# Interface substitutions in a minibinder against a DUF1878 protein

## The starting design and how it sat

The starting design was a 67-residue minibinder that laid two helices against a DUF1878 domain-containing protein from Pueribacillus theae. All structures and binding effects described here were computed, and none was measured.

Target sequence: MTWKKRRGKIKMSSLQDKINMLEFHNHLLLKMIDGKKFPFYALIIQKGITKKEMDDVFTLCEEVNQRFEMQQENGLVDEKPLLLHFVGMLNPKLPVKETIIALYEQNYYPALMAKLVDMINKLE

Starting binder sequence: MTQPELIRLLAKQTMKTVKEGEKDVEIFLQSGDEEDRKNGRKLARFLKGNKKIIDEALDRAEELEAQ

Modelled complex:
């Protein structure tokens, strides 16, 4: 029983050291890259988004984009529900407006993201 | 503006449009013209989808506000 607790502590401590080193290396790499070319990836790194969480963001984008394309095909255009869908399901670690702009600038779903940017700017 | 505040603003605006559209659905579905009834059914499905998004987003806003 006691050796399990000590083994768990040692493993956790060593893992924390590796995490700290990786965080430092990531910080240096961010300083070396041109964030203007990869603003979404930079945001992912800055906000500590995991691969699973990033995959979920793209799944959300795809779902909203499919709805967007269906609206265009059917002639039923109400863009507010698209923004509501995206904002309602977006990972709370990601700031809404900055994420939409970053996705647009990195050329992910550019037609959709342009509409979402326009809508969020009009709310101000 | 926080994420839950934005959700609530968008949900309110979207619900207003849904309520207006539901009145149009009733008019279209009661038409003697089959094309109008077809468009009414299209609109009804569209509005139903919007209502689902509203409900889910508002649940999310409450969850975020509880944090």
């Amino acid at each position: 029983m006691t050796w399990k607790k000590r083994r768990g502590k040692i493993k956790m401590s060593s893992l924390q050291d590796k995490i700290n080193m990786l965080e430092f290396h990531n910080h240096l790499l961010l300083k070396m890259i041109d964030g203007k070319k990869f603003p979404f990836y930079a945001l992912i790194i800055q906000k500590g988004i995991t691969k699973k969480e990033m995959d979920d963001v793209f799944t959300l984008c795809e779902e909203v984009n499919q709805r967007f394309e269906m609206q265009q095909e059917n002639g039923l255009v109400d863009e507010k529900p698209l923004l509501l869908h995206f904002v309602g399901m977006l990972n709370p670690k990601l700031p809404v407006k900055e994420t939409i702009i970053a996705l647009y600038e990195q050329n992910y779903y550019p037609a959709l993201m342009a509409k979402l940017v326009d809508m969020i700017n009009k709310l101000e | 503006m926080t994420q839950p505040e934005l959700i609530r603003l968008l949900a309110k605006q979207t619900m207003k449009t849904v309520k207006e559209g539901e009145k149009d659905v009733e008019i279209f579905l009661q038409s003697g013209d089959e094309e109008d009834r077809k468009n009414g059914r299209k609109l009804a499905r569209f509005l139903k989808g919007n209502k689902k998004i509203i409900d889910e987003a508002l649940d999310r806003a409450e969850e975020l506000e509880a944090q």

On binder helix 1, L6, I7, L10 and A11 covered a largely hydrophobic patch formed by target L83, L84, V87, G88, V96 and L123. Binder Q13 and T14 met target K80 and P81, while binder Q3 hydrogen-bonded to the backbone of target V87 and L90.

On helix 2, binder F46 rested against target Q71, L76 and D78, and binder N50 against target P81. Binder I53 touched target R67, L84 and H85, binder A57 also met target L84, and binder L64 reached target P92. Each round applied one or more substitutions to the running best, initially this design.

## The patch around target L84 and its flank

Round 1 combined A11->W and A57->V, and predicted affinity decreased. Both binder alanines had lain against target L84, and the variant could not be placed on the target with confidence. Tryptophan may have been too bulky for this close approach, but its effect could not be separated from that of the valine.

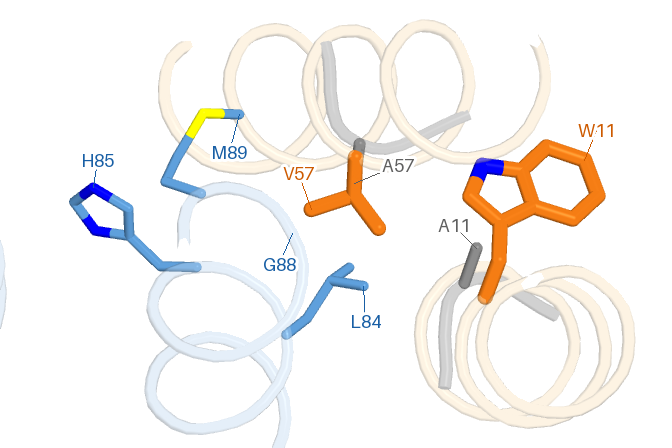
A11->W and A57->V, laid onto the earlier pose near target L84, H85, G88 and M89, with old side chains gray, new ones orange and target residues blue. Each close-up shows one of several predicted models, with close polar atoms joined by dashes; a bond that most other predictions lack is treated as absent in the text.

In round 2, G49->E gave a design expected to be a weaker binder. Binder G49 had only grazed target R67. Glutamate might in principle pair with that arginine, but no reliable pose emerged, perhaps because a side chain crowded a spot where glycine had left room.

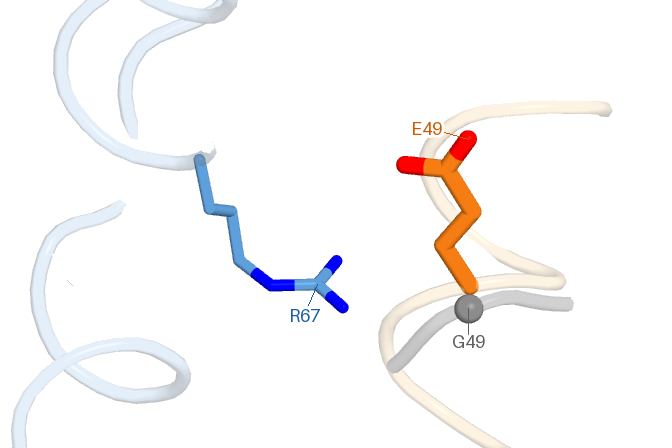
G49->E beside target R67.

Round 3 introduced I7->N and A57->T, and the modelled interface deteriorated. Binder I7 had covered target V87 and G88, and binder A57 had touched target L84. The variant's position was uncertain. Asparagine plausibly gave poorer cover for a nonpolar surface, although the threonine may also have contributed.

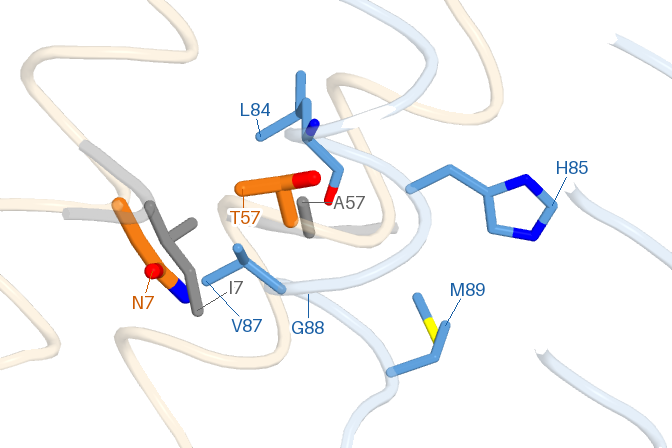
I7->N and A57->T, laid onto the earlier pose near target L84, V87 and G88.

With F46->I in round 4, predicted affinity fell. The binder's phenylalanine had spanned target Q71, L76 and D78, whereas isoleucine yielded no dependable binding arrangement. Both are hydrophobic, which suggested that the reach and flat face of the ring mattered.

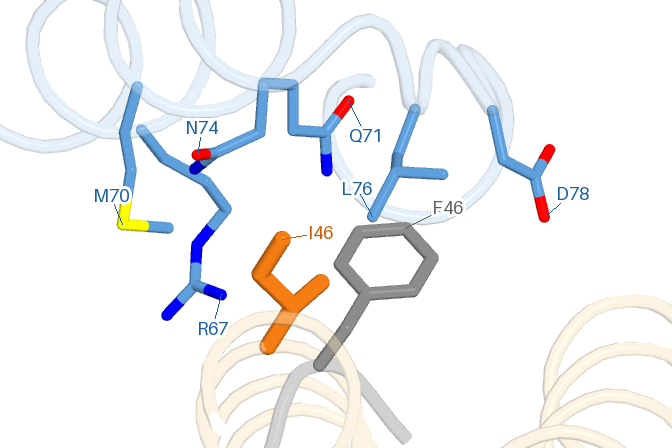
F46->I among target Q71, L76 and D78.

Round 5 made E35->Q, and the variant was expected to bind more weakly. Binder E35, on helix 2, had made no consistent contact with the target, yet the pose became uncertain. The contacts did not explain this result.

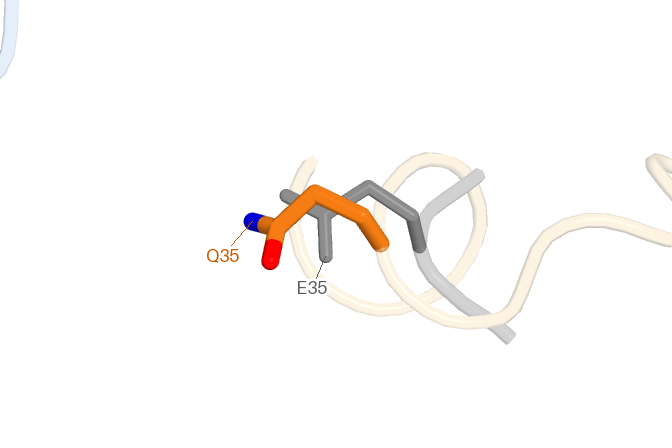
E35->Q, with no target residue close enough to be drawn.

N50->Y followed in round 6, and the modelled interface worsened. Binder N50 had sat against target P81. Aromatic rings often stack well on proline, but this variant found no convincing placement, so tyrosine may have been too large for the space.

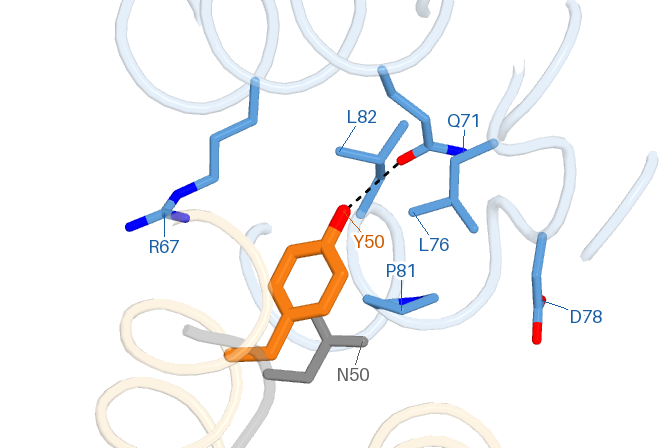
N50->Y near target R67, D78 and P81.

Round 7 brought L10->K, which lowered predicted affinity. Binder L10 had nestled against target L83, L84 and L123, and with lysine the complex was no longer well defined. Burying a charge among leucines is costly and was the likely cause. The starting design remained the running best.

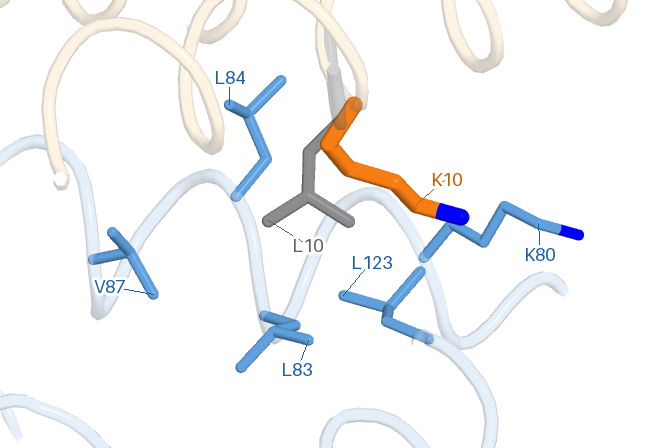
L10->K, laid onto the earlier pose near target K80, L83, L84 and L123.

## The edge at target N74 and the middle of helix 2

Round 8 paired Q30->N with K42->R, and predicted affinity increased. Binder position 30, on helix 1, had no persistent target contact before or after. On helix 2, binder K42 had only brushed target N74 and L76, whereas R42 hydrogen-bonded to the N74 backbone. Arginine's guanidinium group is well suited to donating to a backbone carbonyl, making this the more plausible source of the gain, although neither substitution was tested alone. Both were carried forward in the new running best.

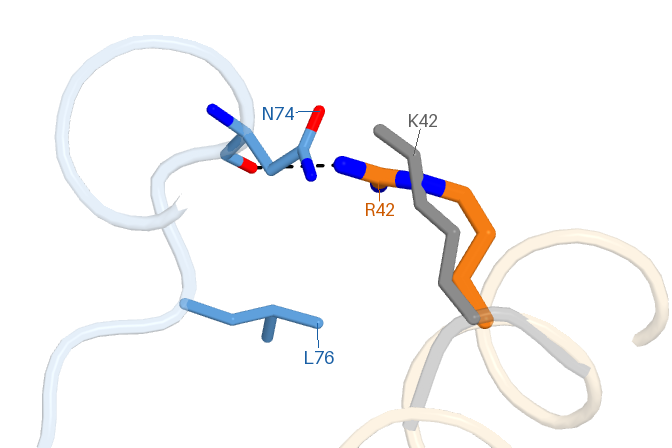
K42->R beside target N74 and L76.

In round 9, L9->F and F46->A produced a design expected to be a much weaker binder. Binder L9 had scarcely met target L123, while binder F46 had lain across target Q71, L76 and D78. No trustworthy pose remained. Loss of the ring at position 46 was a likely contributor, consistent with round 4, but the effect of F9 was unresolved.

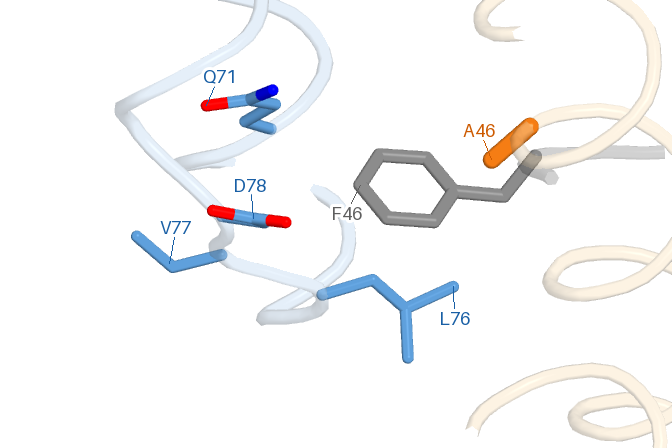
F46->A near target Q71, L76, V77 and D78.

Round 10 made I53->F, and the modelled interface deteriorated sharply. Binder I53 had fitted against target R67, L84 and H85, whereas the phenylalanine variant could not be confidently docked. This central site apparently accommodated a compact branched side chain better than a wide, rigid ring.

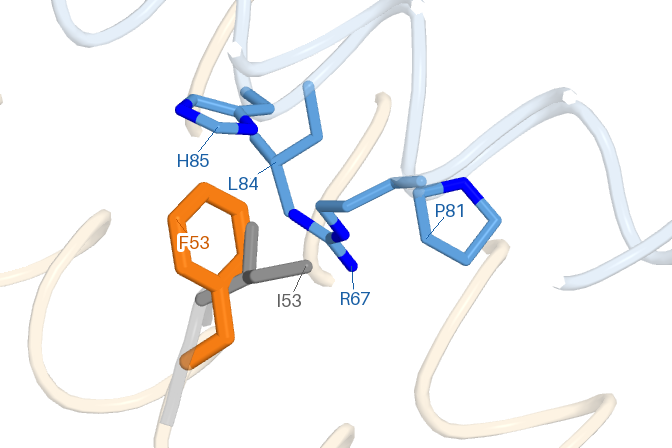
I53->F among target R67, P81, L84 and H85.

## The target surface from V87 to V96

With R60->K in round 11, predicted affinity decreased greatly. Binder R60, on helix 2, had made only glancing contact with target G88 and P92. Lysine kept the positive charge, yet the pose became unreliable. Something particular to the guanidinium group may have mattered, but such light contacts did not account for the size of the loss.

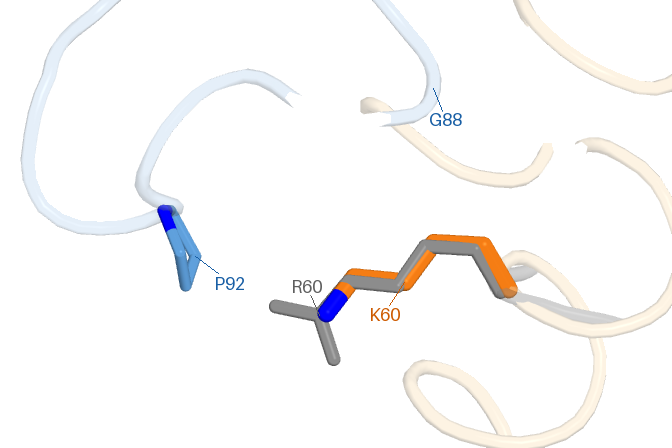
R60->K near target G88 and P92.

Round 12 combined F46->D and R60->I, and the variant was expected to bind far more weakly. It had no well-supported placement. Aspartate removed the binder's ring and would have put a negative charge near target D78, while isoleucine removed the arginine beside target G88 and P92. Single substitutions at both positions had already lowered predicted affinity, so either could have been responsible.

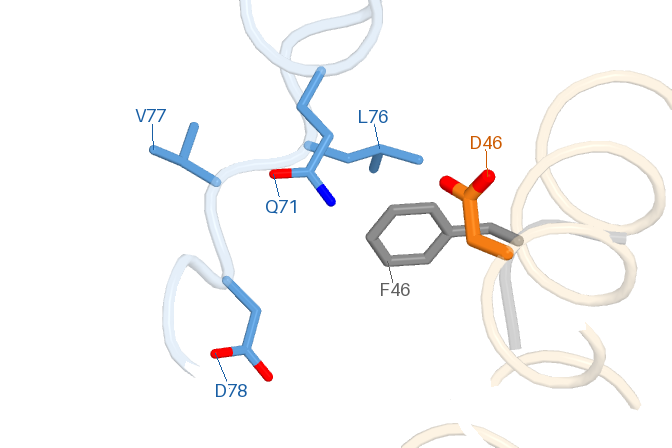
F46->D near target Q71, L76, V77 and D78.

Round 13 introduced Q3->I, and the modelled interface worsened markedly. Binder Q3 had hydrogen-bonded to the backbone of target V87 and L90. An isoleucine side chain cannot form such bonds, and the binder's position became uncertain. This end of helix 1 appeared to need a hydrogen-bond donor.

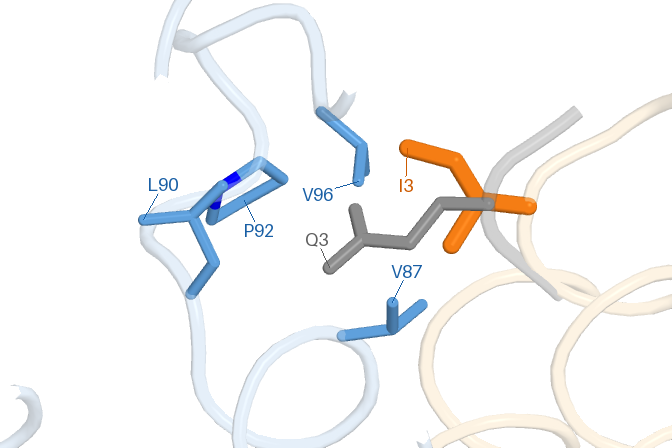
Q3->I near target V87, L90, P92 and V96.

Round 14 introduced Q3->R, and the modelled interface improved. Binder R3 bonded to the backbone of target L90 and L94, where glutamine had bonded to V87 and L90, and it also leaned against target V96. Elsewhere, binder R42 gained packing against target N74. Arginine's length and multiple donors probably let it reach further along the target loop while covering nonpolar surface. This variant became the running best.

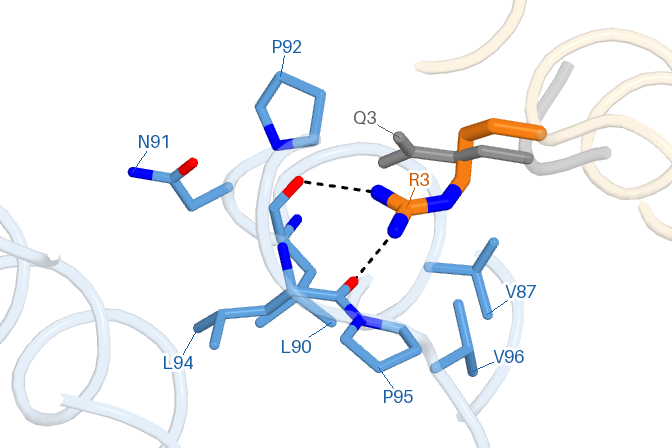
Q3->R against target V87, L90, L94 and V96.

## The contacts with target L84, M89 and N74

In round 15, A57->Q raised predicted affinity substantially. Binder A57 had touched only target L84, whereas Q57 extended across L84, H85 and M89. A long side chain, unbranched near the backbone, probably filled space that alanine had left open, with a polar tip tolerated beside histidine. The valine and threonine tried earlier lacked that reach, though each had been accompanied by another substitution.

Contacts also shifted elsewhere. Binder R3 gained packing and a backbone hydrogen bond with target V87, and binder F46 reached target V77. Packing was lost between binder I7 and target V87, binder R42 and target N74, and binder I54 and target L84. Q57 was carried forward in the running best.

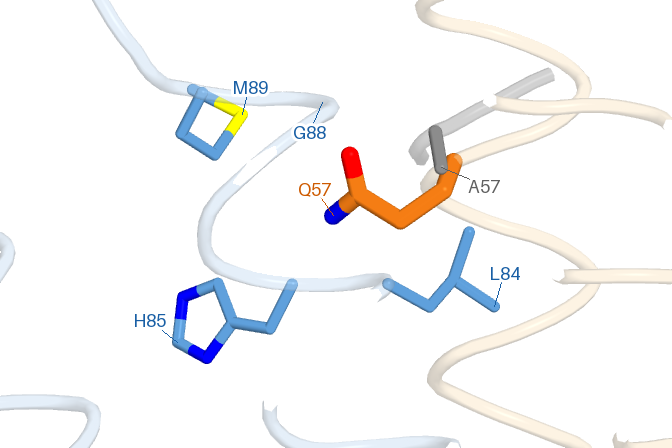
A57->Q against target L84, H85, G88 and M89.

Round 16 made R42->I, giving a design expected to be a weaker binder. Binder R42 had hydrogen-bonded to the target N74 backbone and rested on target L76, while I42 merely packed against N74. Binder F46 exchanged target V77 and D78 for M70 and N74, and binder I53 lost target P81. The pose survived, but the arginine had apparently helped hold this edge in register.

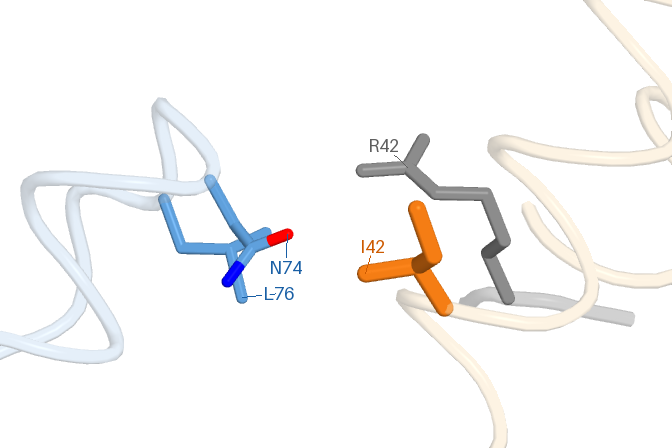
R42->I beside target N74 and L76.

Round 17 paired L10->Q with Q57->L, and predicted affinity dropped steeply. Binder L10 had covered target L83, L84 and V87, and binder Q57 had covered target L84, H85 and M89. The variant had no credible pose. A polar side chain at position 10 was a likely liability, as in round 7, but the leucine's share of the loss could not be determined.

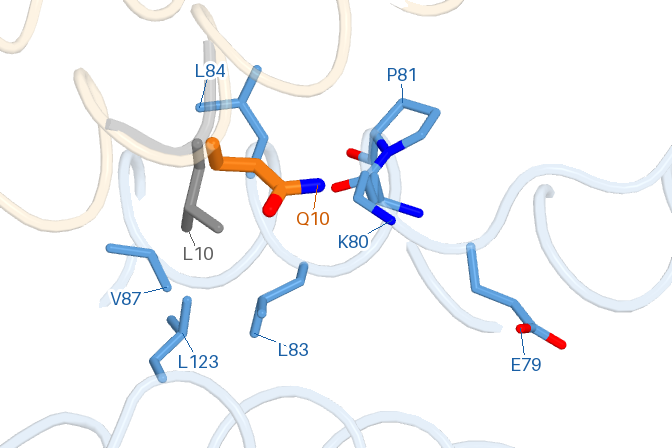
L10->Q, laid onto the earlier pose near target L83, L84, V87 and L123.

## The resulting design

The best design overall came from round 15 and carried Q3->R, Q30->N, K42->R and A57->Q. It was expected to be a much stronger binder than the start, and its interface was predicted with confidence. In this model, binder R60 also hydrogen-bonded to the target G88 backbone and lay against target G88 and M89, offering a possible reason for its sensitivity to replacement.

Final binder sequence: MTRPELIRLLAKQTMKTVKEGEKDVEIFLNSGDEEDRKNGRRLARFLKGNKKIIDEQLDRAEELEAQ

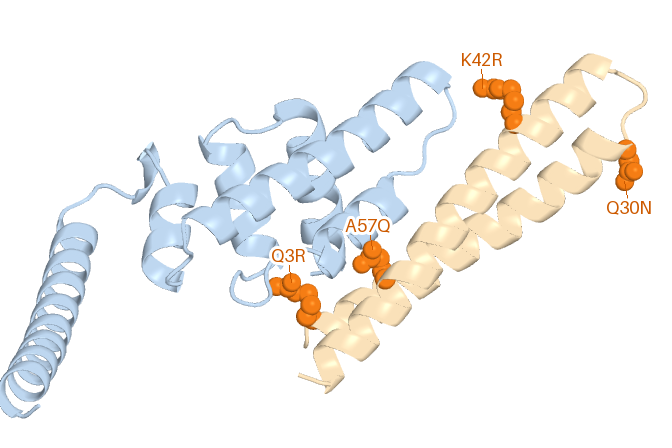
The whole final complex, with the target pale blue, the binder pale orange and side chains that differ from the start shown as orange spheres.

## What the target wants from a binder

The predictions favored a closely fitted hydrophobic center bordered by hydrogen bonds to the target backbone. At the center, binder L10 and I53, supported by L6, I7 and A11, covered the surface around target L84 and V87. Phenylalanine was preferred at binder position 46, across target Q71, L76 and D78, and glutamine at position 57, reaching target H85 and M89. Around the border, arginine was favored at binder position 3 for the backbone of target V87, L90 and L94, at 42 for that of N74, and at 60 for that of G88.

The predictions disfavored a charge at binder position 10, loss of the ring at 46, glutamate at 49, aromatic bulk at 50 or 53, and isoleucine at 3 or 42. Even lysine was a poor stand-in for binder R60. Evidence against tryptophan at 11 and polar side chains at 7 was less certain, because it came only from paired substitutions.